The target is a NACHT-NTPase and P-loop NTPases N-terminal domain-containing protein from Sordariomycetes, possibly a single domain of it: MAVDIEELIILPFREVVERGKEATTNAEEAQNEDPEQAKQMMKFATMITKEGERALKRLQPLWDNQVEKHGDMFKEIIADNDEIAEKRRVLEELLYDFEDFIELGTFDSSKFAEVQAATRSFALDVLDSIKRMKIETKTPTTPLPARTGTAVAEW

The starting binder is a nanobody (VHH), numbered sequentially along its chain: QVQLQESGGGLVQAGGSLRLSCAASGRTKSIREIGWFRQAPGKEREFVTAIREFASDINYADSVKGRFTISRDNAKNTAYLQMNSLKPEDTAVYYCAGTKSRDGLTLENADYWGQGTQVTVSS

Folding the sequences together gives this model.
């Protein structure tokens, strides 16, 4: 494959953080022209930056642990998951739309909210898939917990 | 606001290899796909290959499958075309192109073009 499977799952969260940082810079540059809008943009830019950072902090250790235990088999199972692939595609398109939105130089808080929600939804699906994964080995690991809607509240 | 700059073209013997580079600068995060077209003398410009940043989907023209490989280094904003087992019919000017379109890179929807680099394959 021309693309690292880990990058298919982790890179979108890094890109969310970078989009948030880009929006922060734009807000700082706009401060003199419209200080109230710049403050709102800063708030929402911080929101998506933190969402991406939280996803990375939660996912990276679990990802690394599963790769250590199961190697490329784990990566391929996650990469082949249709639900995860769909959530990734949704976030990817929102990130491209976000770049176009930034180019226009206008402020629309709904664009930030869409990215935040898609980031959270994708991250939770990856977390849930890792927890529900059944990987056959010679030395079985602790069984993954069943998926529950109430587990989302701990996010 | 994106600039594309090709490099790596030249003269090579049939059966040889070349690696082309396409360095992107400016607002590069807006590019959904980056890839290569080529134009042989007296012919229309034709698609060679393209790659997306977030997806594993790579498209190759049938005439280059198995011989050419596209890759991308997102940290350097650079796409690469590794051309192996070159044939005289691969002789062309190779153009890097990028698109903002969701429909994938085509001749019609390319938003950004490089200046082209000559590849000549002698028999």
């Amino acid at each position: 494959m021309a693309v690292d499977i880990e990058e298919l799952i982790i890179l979108p969260f890094r890109e969310v953080v970078e989009r948030g940082k880009e929006a922060t810079t734009n807000a700082e540059e706009a401060q003199n022209e419209d200080p109230e809008q710049a403050k709102q943009m800063m708030k929402f830019a911080t929101m998506i930056t933190k969402e991406g950072e939280r996803a990375l902090k939660r996912l990276q250790p679990l990802w690394d642990n599963q790769v250590e235990k199961h190697g490329d088999m784990f990566k391929e199972i996650i990469a082949d998951n249709d639900e995860i692939a769909e959530k990734r595609r949704v976030l990817e398109e929102l990130l491209y739309d976000f770049e176009d939105f930034i180019e226009l130089g206008t402020f629309d808080s709904s664009k930030f909210a869409e990215v935040q929600a898609a980031t959270r939804s994708f991250a939770l699906d990856v977390l849930d898939s890792i927890k529900r994964m059944k990987i056959e080995t010679k030395t079985p690991t602790t069984p993954l917990p069943a998926r529950t809607g109430t587990a989302v509240a701990e996010w | 606001q994106v600039q594309l700059q090709e490099s790596g073209g030249g003269l090579v013997q049939a059966g040889g290899s070349l690696r082309l580079s396409c360095a992107a600068s400016g607002r590069t995060k807006s590019i959904r796909e980056i890839g290569w077209f080529r134009q042989a003398p007296g012919k229309e410009r034709e698609f060679v290959t393209a790659i997306r940043e977030f997806a594993s989907d790579i498209n190759y023209a049938d005439s280059v499958k198995g011989r050419f490989t596209i890759s991308r280094d997102n940290a350097k904003n650079t796409a690469y075309l590794q051309m192996n087992s070159l044939k005289p019919e691969d002789t062309a000017v190779y153009y890097c192109a990028g698109t903002k379109s969701r429909d994938g890179l085509t001749l019609e929807n390319a938003d950004y073009w490089g200046q082209g680099t000559q590849v000549t394959v002698s028999s």

The site is mostly helical and strongly acidic. Target residues E15, E92, E93, D97, E99, D100 and E103 lie around a less polar patch formed by L11, P12, L95 and Y96. The binder initially sets F54 of CDR2 on this patch, while R27 and R32 of CDR1, R52 of CDR2, and K100 and R102 of CDR3 form salt bridges with the acids.

All structures and binding effects described here come from computation, and experiments might show otherwise. Each variant is built on and compared with the template, the best design up to that point.

## Variant 1: positions 27 and 32

R27→Y + R32→L is predicted to be damaging. In the template, binder R27 pairs with target E99 and E103 and hydrogen-bonds to the E99 backbone, while R32 pairs with E93 and D97 and rests against Y96. Neither replacement is charged, and the variant has no reliable pose. Lost electrostatic attraction is a likely cause, although the two changes cannot be separated.

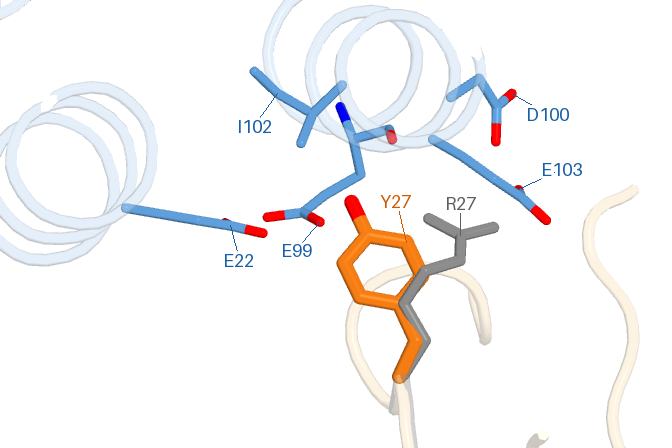
R27→Y overlaid on the template pose near target E99 and E103, with the old side chain gray, the new one orange and target residues blue. Dashes in these pictures mark polar contacts in a single prediction; the description keeps to bonds found in a majority of the models.

## Variant 2: histidine at 27

R27→H alone is also predicted to be damaging. Histidine is shorter than arginine and mostly neutral, so it is probably a poor partner for target E99 and E103. This single change is enough to leave the binder's placement uncertain.

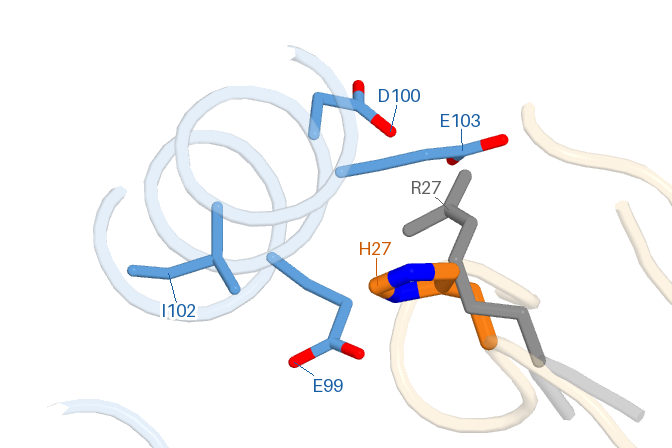
R27→H beside target E99, D100 and E103.

## Variant 3: isoleucine at 27

For R27→I, the predicted effect is damaging. Isoleucine might imitate arginine's packing against target E103, but its side chain offers neither salt bridges nor hydrogen bonds. No dependable pose emerges, suggesting that nonpolar contact is not enough here.

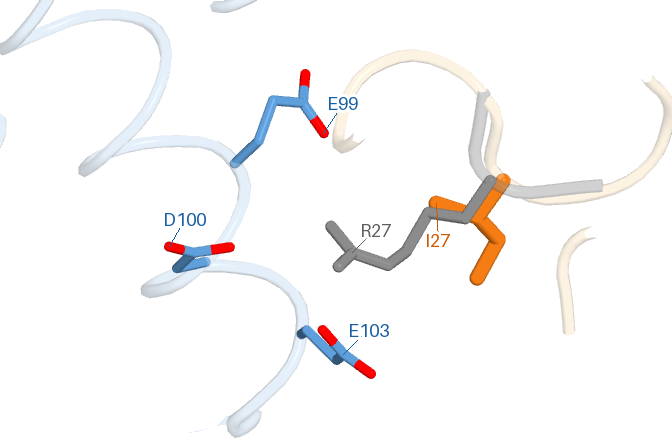
R27→I overlaid on the template pose, with target E99, D100 and E103.

## Variant 4: positions 29 and 55

K29→Y + A55→V is predicted to be damaging. Binder K29 lies against target R19 and E99, despite sharing the charge of R19, and A55 only grazes V3, L8, R88 and E92. Both replacements add bulk, which could crowd the interface, but without a trustworthy pose this remains conjecture.

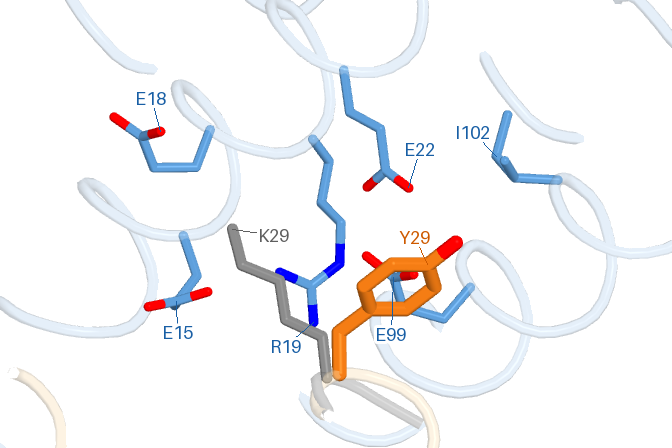
K29→Y overlaid on the template pose among target E15, R19, E22 and E99.

## Variant 5: positions 27 and 102

The pair R27→N + R102→Y is predicted to be damaging. It removes the binder's charges facing target E99 and E103 from CDR1 and facing E93 and D97 from CDR3, and the pose is unresolved. Since replacing R27 is costly by itself, little can be concluded about tyrosine at 102.

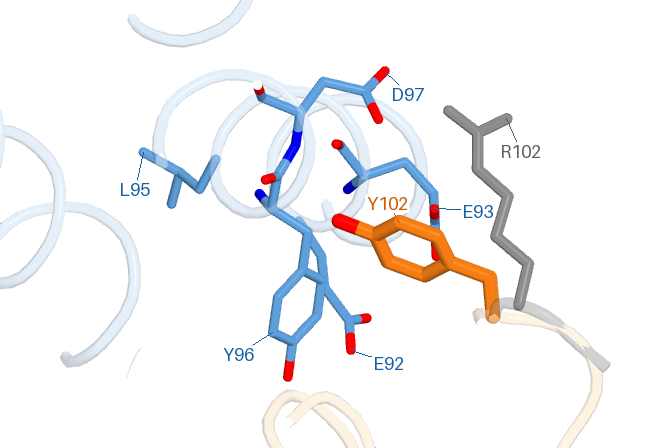
R102→Y overlaid on the template pose near target E93, Y96 and D97.

## Variant 6: lysines at 32 and 52

R32→K + R52→K is predicted to be damaging. Both binder arginines pair with target E93, and R32 also engages D97 and Y96. Lysine keeps the charge, yet no convincing pose remains. At least one position may depend on arginine's reach or on its flat guanidinium group, which can donate hydrogen bonds in several directions.

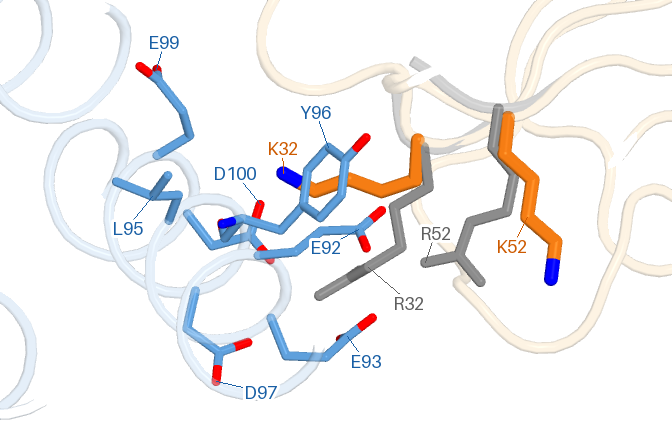
R32→K + R52→K overlaid on the template pose near target E92, E93, Y96 and D97.

## Variant 7: arginine at 53

E53→R is predicted to be advantageous. Binder E53 in CDR2 sits close to target E15, one carboxylate facing another. Arginine replaces this pairing with a salt bridge and also lies against Y96. Relief of repulsion and the added packing apparently outweigh its proximity to the positively charged target R19. The variant becomes the template.

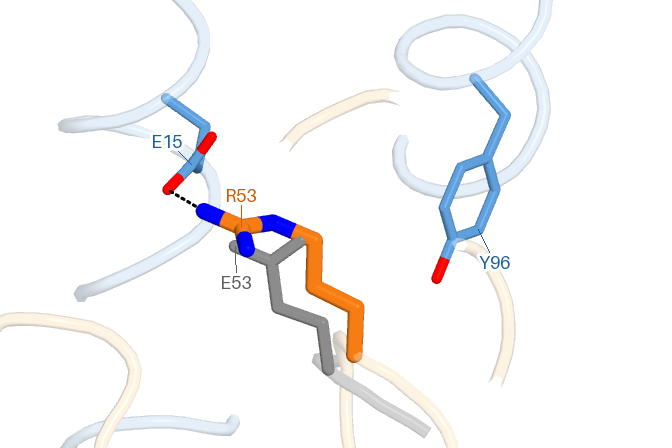
E53→R with target E15 and Y96.

## Variant 8: positions 27 and 30

The prediction for R27→F + S30→R is damaging. In the current template, binder R27 pairs with target E22 and E99 and leans on E103, whereas F27 makes no lasting contact. S30 only brushes E99, and R30 forms a salt bridge with E103.

The pose shifts: binder R32 trades target E93 for E99 and D100, R52 settles against Y96, and K29 leaves R19 and E99. The relocated charge does not seem to compensate for what is lost.

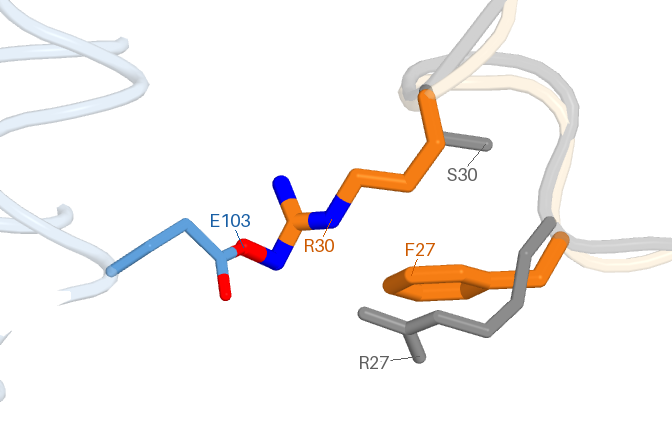
R27→F + S30→R near target E103, with the template binder overlaid on the new pose.

## Variant 9: leucine at 54

F54→L is predicted to be tolerated, with essentially no change. Binder F54 nestles among target L11, P12, E15, E92, L95 and Y96. Leucine keeps these contacts except P12, its backbone hydrogen-bonds to R88 and Y96, and binder R52 gains a salt bridge with E92. The patch thus appears to accept an aliphatic group as well as a ring. The template retains F54.

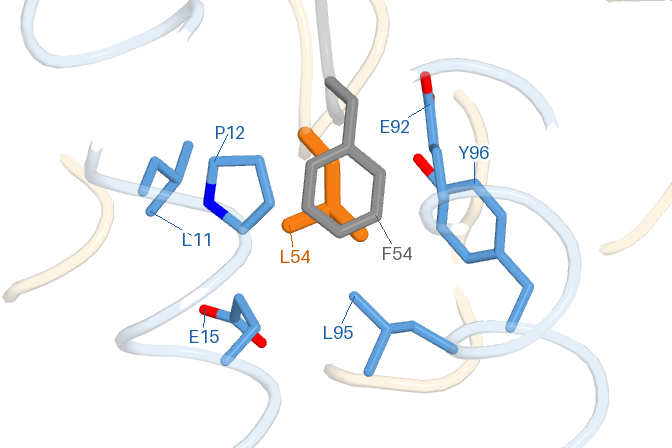
F54→L among target L11, P12, E15, E92, L95 and Y96.

## Variant 10: positions 27, 29 and 54

R27→G + K29→A + F54→H is predicted to be severely damaging. The CDR1 changes strip away the side chains that meet target R19, E22, E99 and E103, while histidine brings polarity to the patch around L11 and L95. The binder cannot be placed with confidence. Disturbing both regions at once may explain the size of the loss.

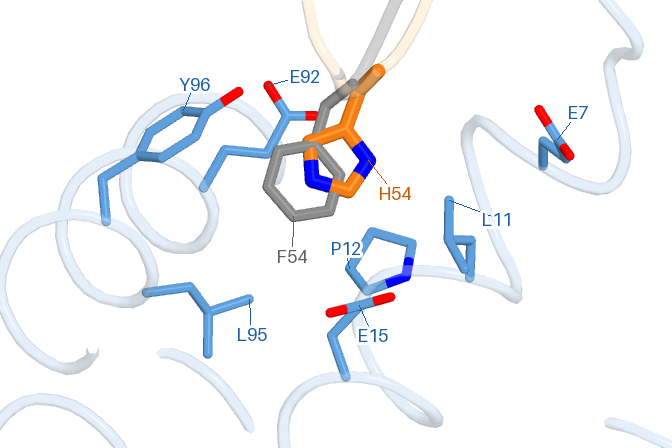
F54→H overlaid on the template pose near target L11, P12, L95 and Y96.

## Variant 11: positions 52 and 53

R52→N + R53→Y is predicted to be advantageous. Binder R52 has no persistent contact in this template, and N52 lightly touches target E92 and Y96. Y53 exchanges the salt bridge to E15 for a hydrogen bond, packs against E15 and Y96, and hydrogen-bonds to Y96 through the backbone. It also removes the like charge beside R19.

Nearby, binder S56 gains a hydrogen bond to target E92, and I58 meets V3. CDR2 seems to fit better as a whole, though neither change can be credited alone. Both carry forward.

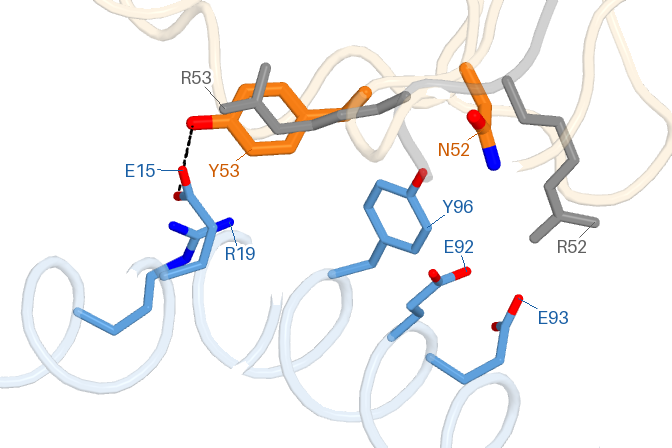
R52→N + R53→Y with target E15, R19, E92, E93 and Y96.

## Variant 12: positions 32 and 56

R32→S + S56→R is predicted to be highly damaging. Serine is too short and lacks the charge to reproduce the hold of binder R32 on target E93, D97 and Y96. At 56, a long cation replaces the small hydrogen-bond partner of E92, in the neighborhood of target R88 and R89. Either change could account for the lack of a credible pose.

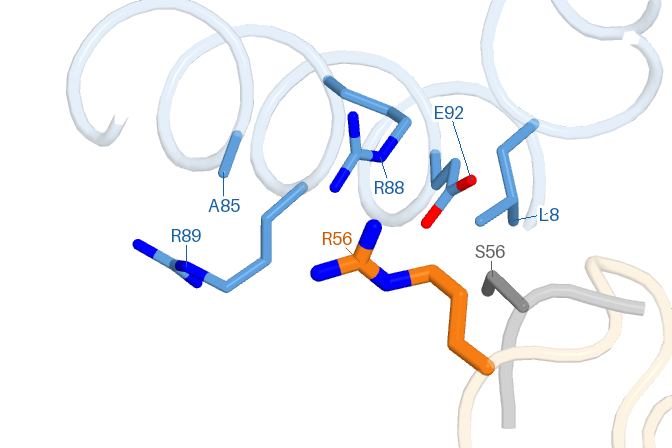
S56→R near target R88, R89 and E92.

## Variant 13: positions 29 and 55

K29→S + A55→G is predicted to be damaging. Binder S29 hydrogen-bonds to target E99 in place of lysine's packing against R19 and E99, while G55, like alanine, just skims V3 and L8. Binder R32 switches from D97 to D100, and Y53 loses its backbone hydrogen bond to Y96. The lost packing and these rearrangements may outweigh the new bond.

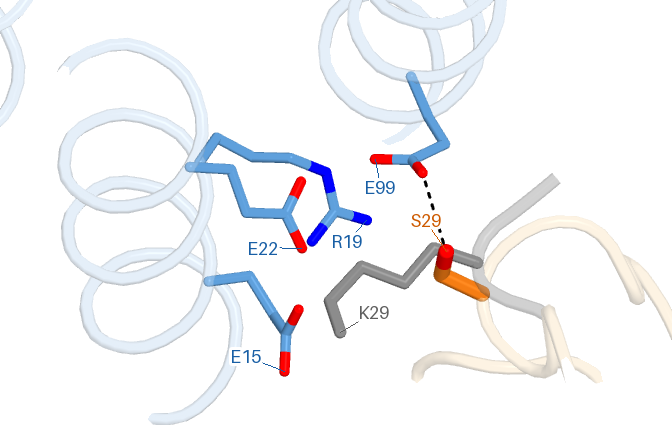
K29→S with target E15, R19, E22 and E99.

## Variant 14: positions 55 and 102

In prediction, A55→G + R102→K is advantageous. Binder G55 retains only a faint contact with target L8, K102 keeps the salt bridge to E93 but loses D97, and I58 leaves V3. These thinner contacts do not explain the gain. The presence of G55 here hints that K29→S was the liability in the previous variant. Both changes enter the template.

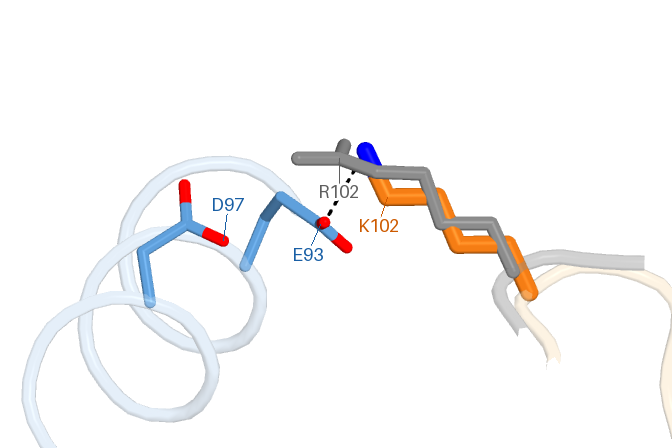
R102→K with target E93 and D97.

## Variant 15: positions 27 and 102

R27→K + K102→H is predicted to be damaging. Binder K27 scarcely reaches target E103, losing arginine's salt bridges and its hydrogen bond to the E99 backbone. H102 merely grazes E93 and D97, where lysine paired with E93. Either loss may matter, and the contacts suggest that positive charge alone does not reproduce the role of R27.

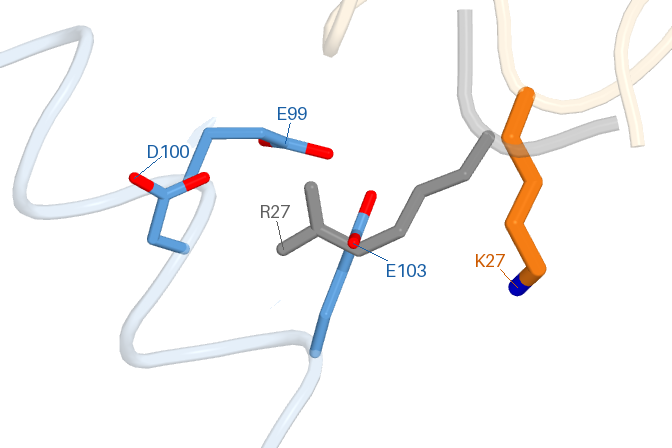
R27→K beside target E99, D100 and E103.

## Variant 16: positions 104, 106 and 111

G104→T + T106→S + D111→A is predicted to be advantageous. None of these CDR3 positions holds a stable contact with the target, before or after. Elsewhere, binder N52 gains a hydrogen bond to target Y96 and S101 gains one to D100. Binder R27 and R32 lose their backbone hydrogen bonds with E99 and Y96, respectively, and K29 stops packing on R19.

The benefit is presumably indirect, perhaps through loop shape or the removal of a negative charge from a binder facing an acidic surface. The template takes all three changes.

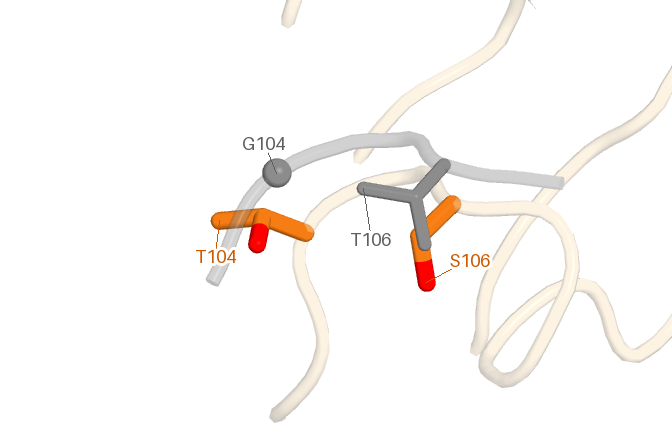
G104→T + T106→S, with no target residue close enough to be drawn.

## Variant 17: positions 54 and 102

F54→W + K102→R is predicted to be strongly damaging. Binder W54 keeps phenylalanine's packing partners and adds a hydrogen bond to target Y96. R102 pairs with E93, whereas K102 now only brushes D100. Binder R27 regains the E99 backbone and K29 regains R19, while N52 loses its bond to Y96.

The contacts do not account for so large a loss. Since earlier templates carry R102, the bulkier indole is a reasonable suspect, but it is not tested alone.

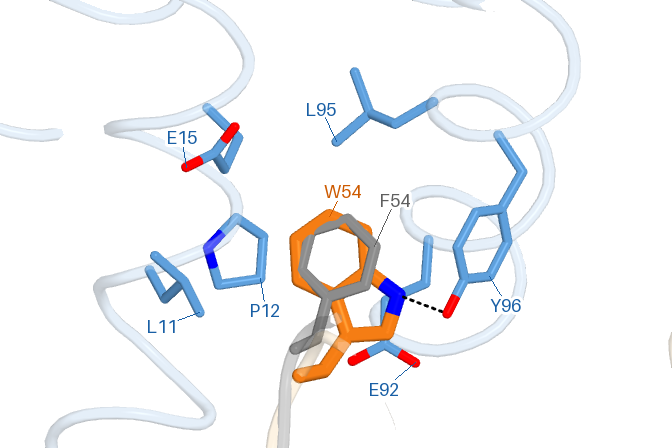
F54→W among target L11, P12, E15, E92, L95 and Y96.

## The resulting design

Variant 16 is the best overall, with a confidently modelled interface and a large predicted advantage over the start. It carries R52→N + E53→Y + A55→G + R102→K + G104→T + T106→S + D111→A.

Its sequence is: QVQLQESGGGLVQAGGSLRLSCAASGRTKSIREIGWFRQAPGKEREFVTAINYFGSDINYADSVKGRFTISRDNAKNTAYLQMNSLKPEDTAVYYCAGTKSKDTLSLENAAYWGQGTQVTVSS

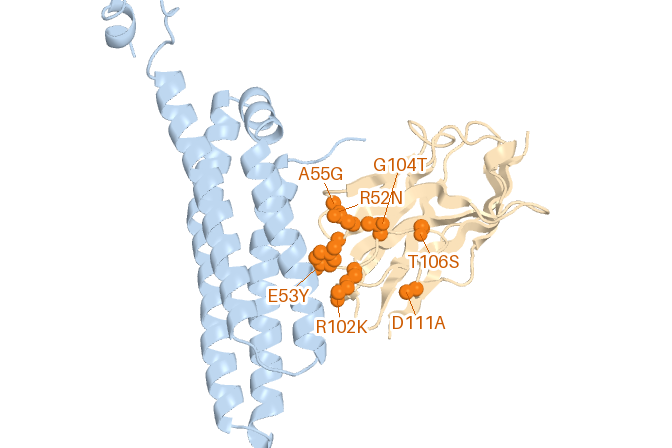
The final complex, with the target pale blue, the binder pale orange and side chains that differ from the start as orange spheres.

## What the target asks of a binder

The predictions favor a hydrophobic center flanked by well-placed arginines. Binder position 54 covers the target patch around L11, P12, L95 and Y96, where phenylalanine and leucine serve about equally. Position 53 suits a large side chain that can bond to target E15 and lie against Y96, as tyrosine and arginine do. In the best design, the small polar binder residues N52, S56 and S101 add hydrogen bonds to target Y96, E92 and D100, respectively.

In CDR1, the predictions favor R27 facing target E99 and E103, R32 facing E93 and Y96, and K29 against E99. Every variant replacing one of these fares worse, although only position 27 is tested alone. Lysine at binder position 102, glycine at 55 and the CDR3 set T104, S106 and A111 are favored only as parts of combinations.

The changes to avoid are loss of the CDR1 arginines and an acid opposite target E15. Histidine or tryptophan at 54 and arginine at 56 also warrant caution, since each appears only in a combination with a large predicted loss.